The starting design was a 115-residue nanobody, modelled against a PTS EIIB type-3 domain-containing protein from Lacticaseibacillus. Every statement here about structure or binding comes from computed predictions, with nothing measured. Residues are numbered sequentially along each chain, without an antibody numbering scheme.

Target: MSKILLMCAGGMSTSILAKRMQQASKDLGREDVIVARPAADTRNRLLNEKPDVLLIGPQIRFMLSQIQSAAEGFDLPITVMPNHDYGTMNGEAIMALAIKLMTEPKNA

Starting nanobody: QVQLVESGGALVQPGGSLRLSCAASGFSVSNSRMRWYRQAPGKEREWVAGMSRDGRDTSYEDSVKGRFTISRDDARNTVYLQMNSLKPEDTAVYYCNVNPSRAYWGQGTQVTVSS

Co-folded model of the target and the binder:
């Protein structure tokens, strides 16, 4: 069981994406946990949530360096979700990205 | 203190098999993203295989997919790379690794595939 943390600009748009990712995980025979959180208090959130992957909403791409700095010392893959997959709420594509990140080198 | 010790490298003929071991100390492999890299003479170190922190997901560089298998033994705190159908282009020093941004590398183990 892996935990995937989504950090997006506030609001409800990521709850639909999280549901679609949860369904995609289930369709693959997996039991991954997908949670969405505001991009605030990043270091404490990582300590409490202990995710295996952190996915950043494209609207807050400008915060990537700040989030990476707060995640220093975690061996945690972090990336910005592609605009087209996020904009269409493509849970299958984003779930596949998360799985790839769990096993590949840091800048993959 | 994090330490990684690779072993099992040898001279083998093309088509042969080897299993590499990576003994870890100073941390638990069962809660770490473990990786194998290799470096051929005159080339940069390249990623070969990776395993997710829970050990359920694995991935491989395209040229080794279907021939190499990463695994681990949590009780022995050891990571393995099973290498089958070896080719001359697999000749390299093989390294295991945890946390590439603050990279902890071992000395590596030499694999040579030659007739």
């Amino acid at each position: 069981m892996s935990k995937i943390l989504l950090m997006c600009a506030g609001g409800m748009s990521t709850s639909i994406l999280a549901k679609r990712m949860q369904q995609a995980s289930k369709d693959l025979g997996r039991e991954d946990v997908i949670v969405a959180r505001p991009a605030a208090d990043t270091r404490n959130r990582l300590l409490n949530e202990k995710p295996d992957v952190l996915l950043i909403g494209p609207q807050i791409r400008f915060m990537l360096s700040q989030i990476q700095s707060a995640a220093e010392g975690f061996d945690l893959p972090i990336t910005v979700m592609p605009n087209h997959d996020y904009g269409t709420m493509n849970g299958e594509a984003i779930m596949a990205l998360a799985i790839k990140l769990m096993t590949e080198p840091k800048n993959a | 203190q994090v330490q990684l010790v690779e072993s099992g490298g040898a001279l083998v003929q093309p088509g042969g098999s080897l299993r590499l071991s990576c003994a870890a100390s100073g941390f638990s492999v069962s809660n770490s993203r473990m990786r194998w890299y290799r470096q051929a003479p005159g080339k940069e170190r390249e990623w070969v295989a990776g395993m997710s922190r829970d050990g359920r997901d694995t991935s491989y560089e395209d040229s080794v997919k279907g021939r190499f298998t990463i695994s681990r033994d949590d009780a022995r705190n050891t990571v393995y790379l099973q290498m089958n159908s070896l080719k001359p282009e697999d000749t390299a020093v093989y390294y295991c690794n945890v946390n590439p941004s603050r990279a902890y590398w071992g000395q590596g183990t030499q694999v040579t595939v030659s007739s």

The nanobody sat mainly against target loops and the end of a helix. In CDR1, Arg33 and Arg35 formed salt bridges with target Asp75, and Arg33 also lay against Pro77 and hydrogen-bonded to the backbone of Leu101 and Met102. Framework Trp47 rested on target Glu104 and Pro105. In CDR2, Ser52 met target Met102, Ser59 hydrogen-bonded to target Thr103, and Arg53, Arg56 and Asp57 paired with target Asp52, Asp32 and Arg30, respectively.

## Round 1: position 54

Asp54Thr was predicted to boost binding greatly. The aspartate had hydrogen-bonded to target Met1 and Ser2, which threonine only grazed, but binder Arg53 gained a bond to the Met1 backbone and Arg56 settled against target Arg30. Shedding a negative charge near target Asp32 and Asp52 may have helped. This variant became the parent sequence.

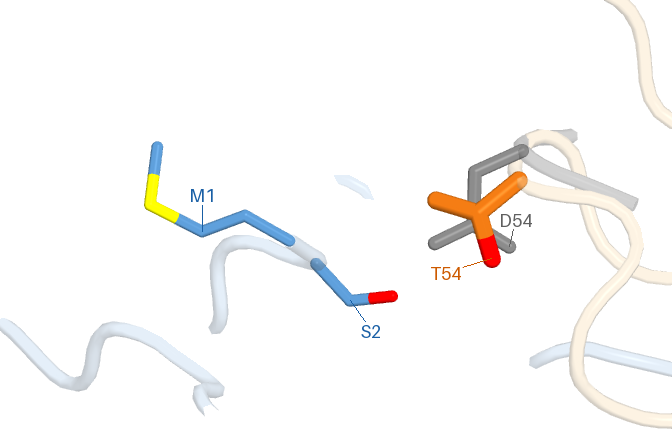
Asp54Thr beside target Met1 and Ser2, with the old side chain gray, the new one orange and target residues blue. Only one of the repeated predictions is pictured each time, with dashes for its possible hydrogen bonds; some don't hold up in repeat predictions, and the text doesn't count them.

## Round 2: positions 53, 54, 56 and 57

With Arg53Ile/Thr54Glu/Arg56Ser/Asp57Tyr, predicted binding was much weaker. No reliable pose emerged. The set removed CDR2's salt bridges to target Asp52 and Arg30, a plausible cause, though no substitution could be singled out.

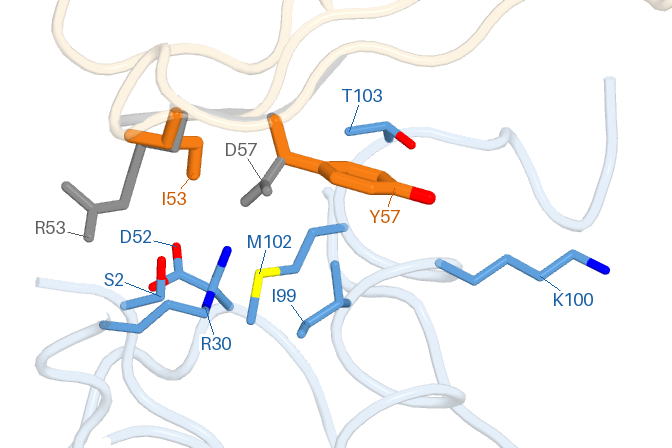
Asp57Tyr and Arg53Ile, laid onto the parent's pose, near target Arg30 and Asp52.

## Round 3: positions 33, 53, 59 and 99

Arg33Pro/Arg53Gln/Ser59Ile/Asn99Asp was predicted to diminish binding sharply. Its placement was uncertain. The arginines that had paired with target Asp75 and Asp52 were gone, and the new aspartate risked repelling Asp75.

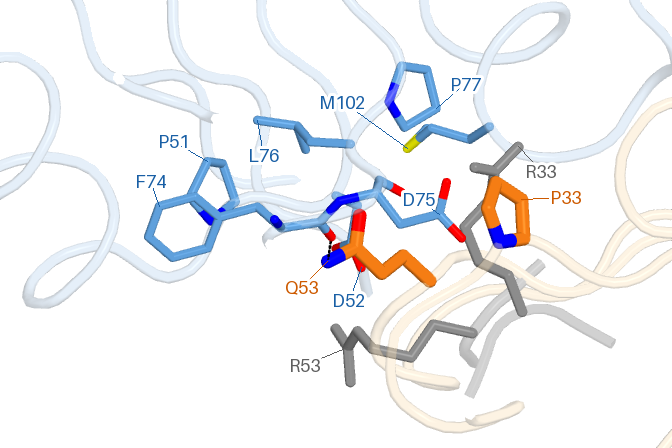
Arg33Pro and Arg53Gln near target Asp52, Asp75 and Pro77.

## Round 4: positions 52, 53 and 56

Predicted binding fell steeply with Ser52Thr/Arg53His/Arg56Lys. Although the substitutions looked conservative, the model could not settle on a pose. Histidine is shorter than arginine and mostly neutral, so it may have failed to replace the bridge to target Asp52.

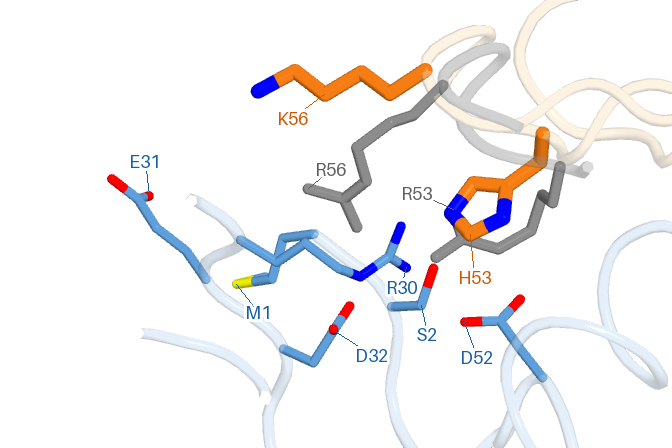
Arg53His and Arg56Lys near target Met1, Arg30 and Asp52.

## Round 5: position 59

Ser59Tyr alone made predicted binding much weaker. Serine had hydrogen-bonded to target Thr103, whereas the tyrosine variant could not be placed reliably. There was probably too little room for a ring.

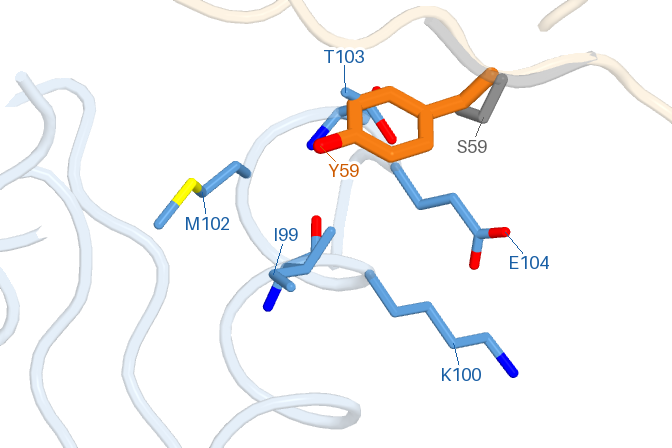
Ser59Tyr, laid onto the parent's pose, near target Thr103 and Glu104.

## Round 6: position 52

Ser52Asp was predicted to diminish binding greatly. Like serine, aspartate lay against target Met102, but binder Arg56 lost its packing with target Arg30. Pressing a charge against a nonpolar methionine was probably costly.

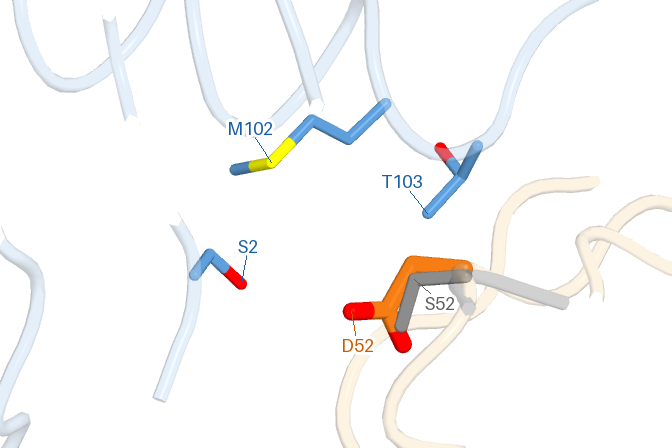
Ser52Asp near target Ser2, Met102 and Thr103.

## Round 7: positions 35, 50, 59 and 99

For Arg35Ile/Gly50Ala/Ser59Asp/Asn99Gln, predicted binding was far weaker. No dependable pose remained to explain why. The set removed a salt bridge to target Asp75 and enlarged the residues at 50 and 59, both beside target Thr103.

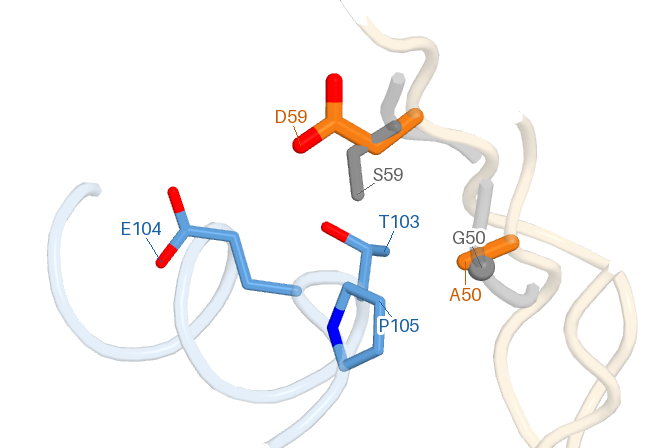
Ser59Asp and Gly50Ala near target Thr103, Glu104 and Pro105.

## Round 8: position 59

Ser59Leu brought a large drop in predicted binding. As with tyrosine, replacing the serine next to target Thr103 left the pose unresolved. Bulk seemed unwelcome here, whether aromatic or aliphatic.

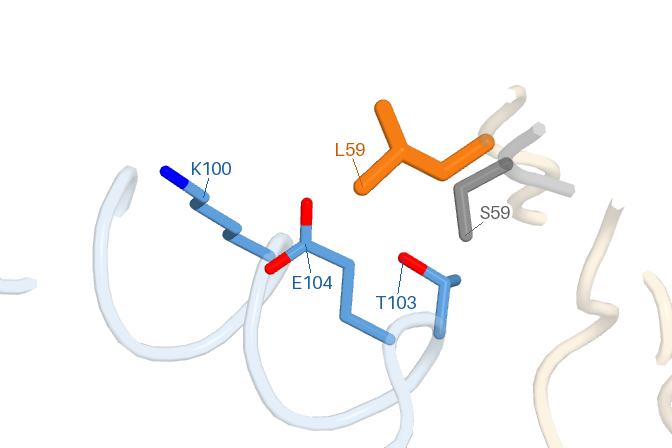
Ser59Leu near target Lys100, Thr103 and Glu104.

## Round 9: positions 33, 54 and 103

Arg33Leu/Thr54Ser/Ala103Pro was predicted to diminish binding severely. The complex was poorly defined. Binder Thr54 and Ala103 had made little or no contact, so suspicion fell on leucine, which could supply neither Arg33's salt bridge nor its hydrogen bonds to the target backbone.

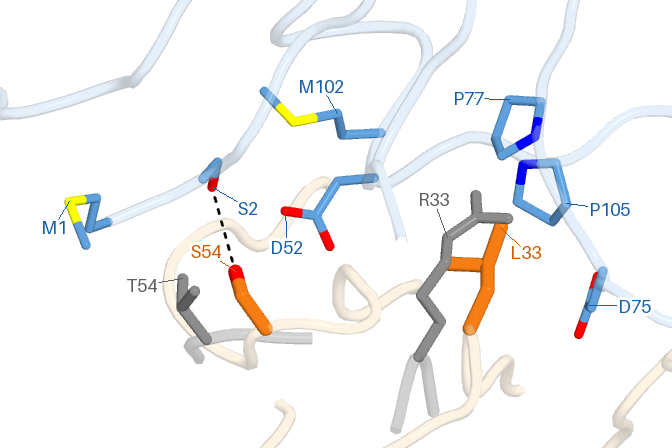
Arg33Leu and Thr54Ser near target Met1, Asp75 and Met102.

## Round 10: positions 50, 52 and 58

Predicted binding was much weaker with Gly50Ala/Ser52Arg/Thr58Asn. No convincing pose was found. All three positions had faced target Met102 or Thr103, and a long arginine in place of serine may have overfilled that space.

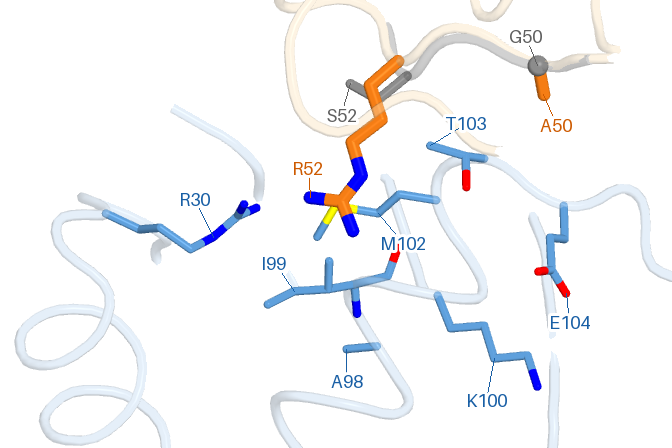
Ser52Arg and Gly50Ala, laid onto the parent's pose, near target Met102 and Thr103.

## Round 11: positions 33, 50 and 51

Arg33Lys/Gly50Ser/Met51Asn also weakened predicted binding greatly. The binder's position became uncertain. Lysine kept the charge but lacked the branched guanidinium group that probably let Arg33 hold target Asp75 and the backbone together. The other substitutions, near target Thr103, could also have contributed.

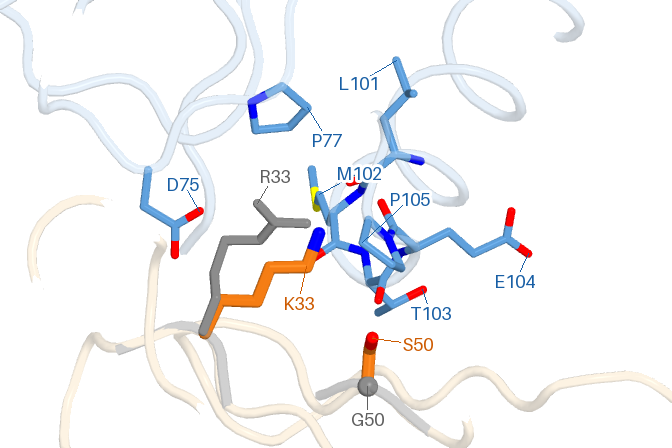
Arg33Lys and Gly50Ser, laid onto the parent's pose, near target Asp75, Met102 and Thr103.

## Round 12: positions 57, 58 and 99

Asp57Ser/Thr58Ile/Asn99Gly was predicted to diminish binding heavily. It yielded no trustworthy pose, perhaps because serine could not form a salt bridge with target Arg30 and glycine had no side chain to rest on target Asp75.

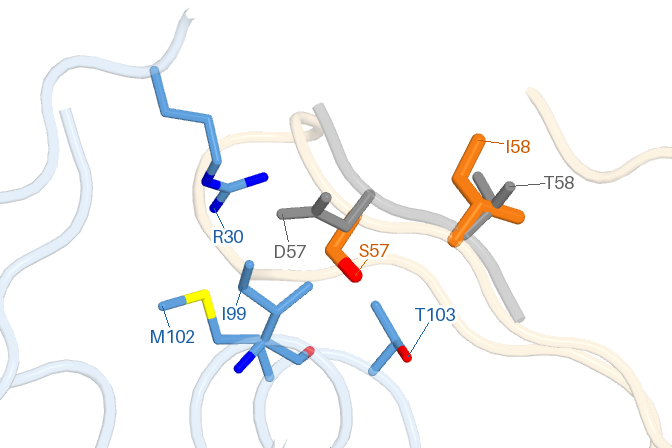
Asp57Ser and Thr58Ile, laid onto the parent's pose, near target Arg30 and Thr103.

## Round 13: positions 54, 99 and 100

With Thr54Glu/Asn99Thr/Pro100Ser, predicted binding was far weaker. Glutamate made hydrogen bonds to target Met1 and Ser2 that threonine had not, but brought a negative charge close to target Asp32. Binder Thr99 only brushed target Asp75, and Arg33 lost its bonds to the target backbone at Leu101 and Glu104. The new bonds apparently could not offset these costs.

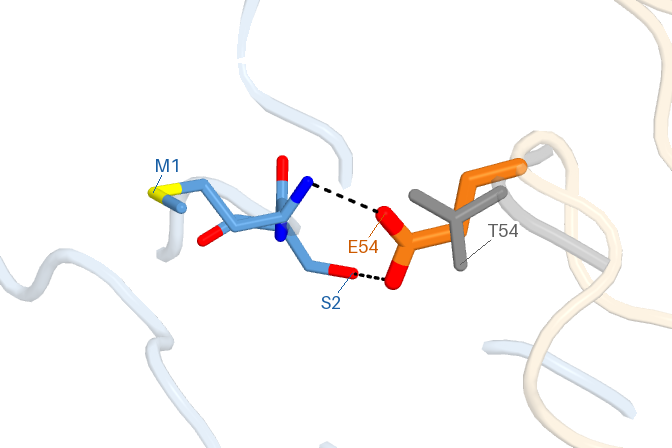
Thr54Glu beside target Met1 and Ser2.

## Round 14: positions 28, 56 and 99

Ser28Thr/Arg56Lys/Asn99Leu was predicted to diminish binding. Position 28 stayed off the interface, lysine lost arginine's contact with target Arg30, and leucine scarcely reached target Asp75. Binder Arg53 also let go of the target Met1 backbone. Together, these losses probably loosened the fit.

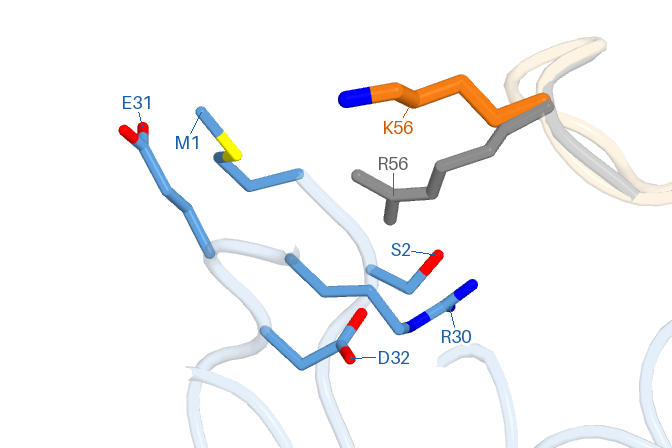
Arg56Lys near target Arg30, Glu31 and Asp32.

## Round 15: positions 56, 58, 99 and 100

Arg56Gln/Thr58Ser/Asn99Phe/Pro100Val was predicted to boost binding. Glutamine kept the packing against target Arg30 without the like charge. In CDR3, phenylalanine spread across target Gly73, Phe74 and Asp75, where asparagine had met only Asp75. Binder Asp57 gained contact with target Ile99, while Ser58 and Val100 touched little or nothing. Charge relief and broader packing may both have helped, and all four substitutions entered the parent sequence.

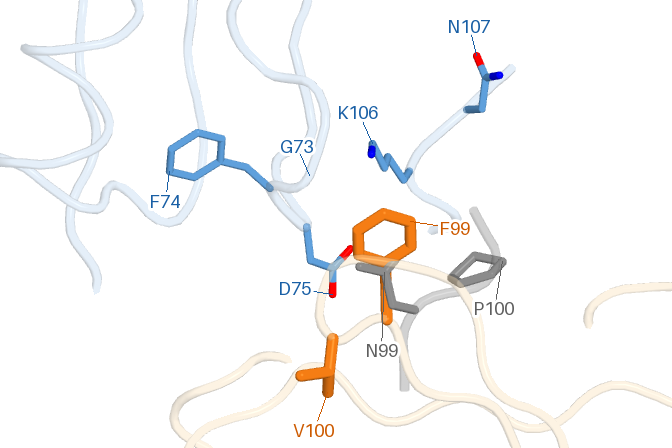
Asn99Phe and Pro100Val near target Gly73, Phe74 and Asp75.

## Round 16: position 99

Predicted binding was weaker with Phe99Met. Methionine still reached target Gly73 and Asp75 but lost Phe74. This isolated change suggested that a flat ring covered the loop better than a flexible chain.

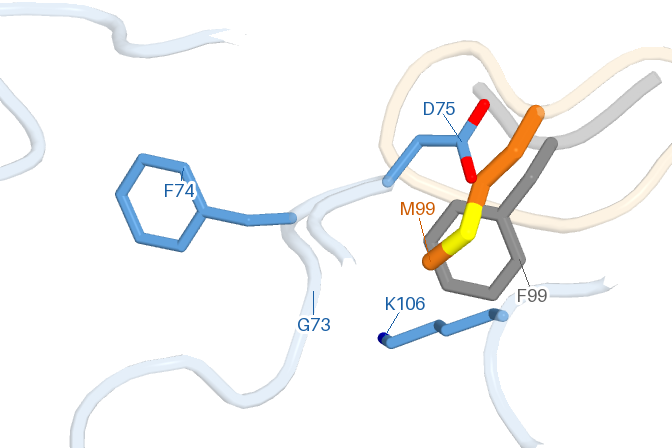
Phe99Met near target Gly73, Phe74 and Asp75.

## Round 17: positions 35, 59 and 101

Arg35Ile/Ser59Gly/Ser101Glu made predicted binding stronger. Isoleucine gave up the salt bridge to target Asp75 and, with framework Tyr37, settled against target Pro105. Binder Arg33 gained packing with target Met102 but lost its bond to the Leu101 backbone. Glycine dropped the hydrogen bond to target Thr103, and Glu101, like the serine before it, only grazed target Gly73.

The nonpolar packing may have outweighed the lost polar contacts. The result also pointed to crowding, rather than a missing hydrogen bond, as the earlier trouble at 59. This variant became the parent sequence.

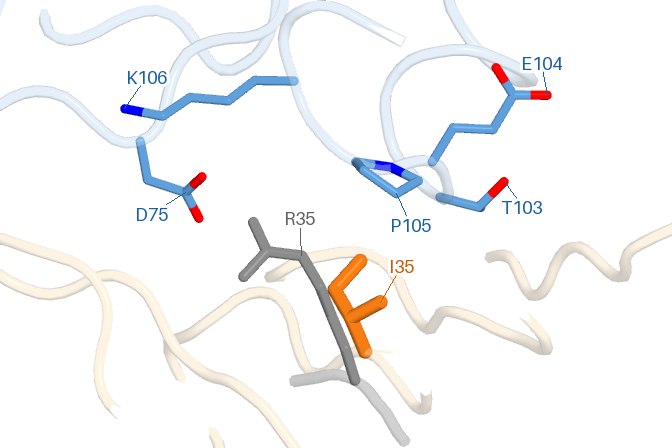
Arg35Ile near target Asp75 and Pro105.

## Round 18: positions 35, 56 and 99

Ile35Arg/Gln56Arg/Phe99Tyr was predicted to diminish binding. Arg35 recovered its bridge to target Asp75, but the packing of positions 35 and 37 against target Pro105 vanished. Arg56 bonded to the target Gly29 backbone while restoring a like charge beside Arg30. Tyrosine missed target Phe74 and Lys106, both touched by the parent's phenylalanine. Again, polar bonds seemed a poor exchange for packing.

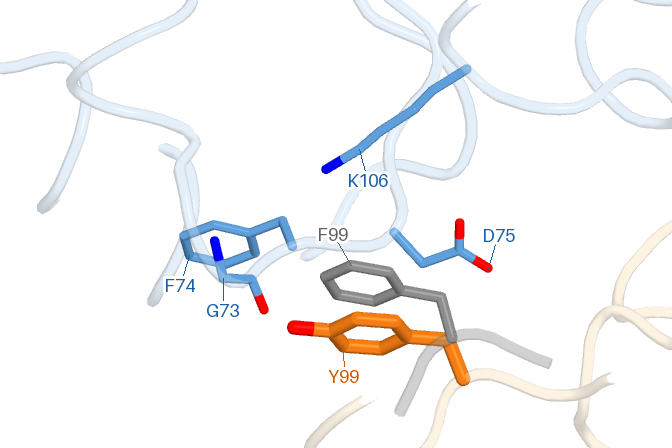
Phe99Tyr near target Gly73, Phe74, Asp75 and Lys106.

## Round 19: positions 50, 53 and 99

Predicted binding was much weaker for Gly50Val/Arg53Ile/Phe99Val. The pose shifted, perhaps because Val50 pressed against target Thr103 and Pro105. Ile53 kept only a backbone hydrogen bond to target Asp52 in place of the salt bridge, and Val99 met only target Asp75. Binder Tyr37 found new contacts, but Arg33 lost its hold on target Met102 and Glu104.

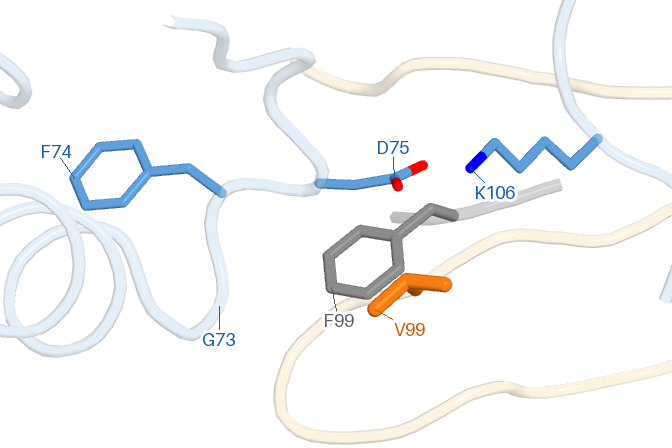
Phe99Val near target Gly73, Phe74, Asp75 and Lys106.

## The final design

The best design came from round 17 and carried Arg35Ile/Asp54Thr/Arg56Gln/Thr58Ser/Ser59Gly/Asn99Phe/Pro100Val/Ser101Glu. Its predicted binding was much stronger than at the start, and its interface was modelled with confidence.

Final nanobody: QVQLVESGGALVQPGGSLRLSCAASGFSVSNSRMIWYRQAPGKEREWVAGMSRTGQDSGYEDSVKGRFTISRDDARNTVYLQMNSLKPEDTAVYYCNVFVERAYWGQGTQVTVSS

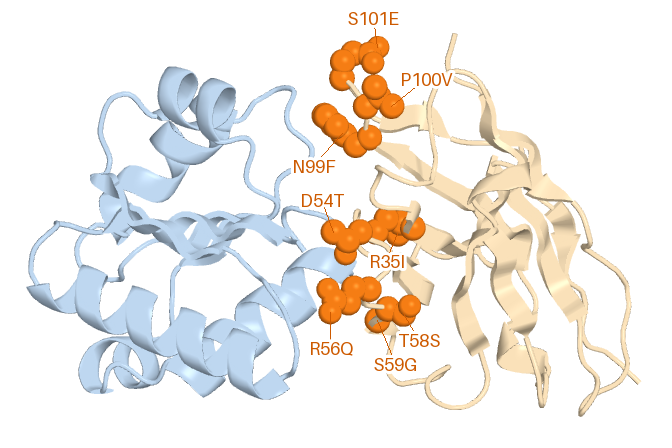
The whole final complex, with the target pale blue, the binder pale orange and side chains that differ from the start as orange spheres.

## What this target wants

The predictions favored keeping the binder's charged anchors: Arg33 for target Asp75 and the backbone at Met102 and Glu104, Arg53 for target Asp52 and Met1, and Asp57 for target Arg30. Every variant replacing one fared far worse, although always alongside other substitutions.

Around those anchors, they favored nonpolar packing, with binder Ile35, Tyr37 and Trp47 against target Pro105, and Phe99 across target Gly73, Phe74, Asp75 and Lys106. Small residues suited binder positions 50, 52 and 59, facing target Met102 and Thr103, while neutral threonine and glutamine suited 54 and 56.

The predictions argued against bulk at 50 or 59, acidic side chains at 52 or 54, positive charge at 56, and giving up phenylalanine at 99. They generally favored a close fit with compatible charges over additional hydrogen bonds.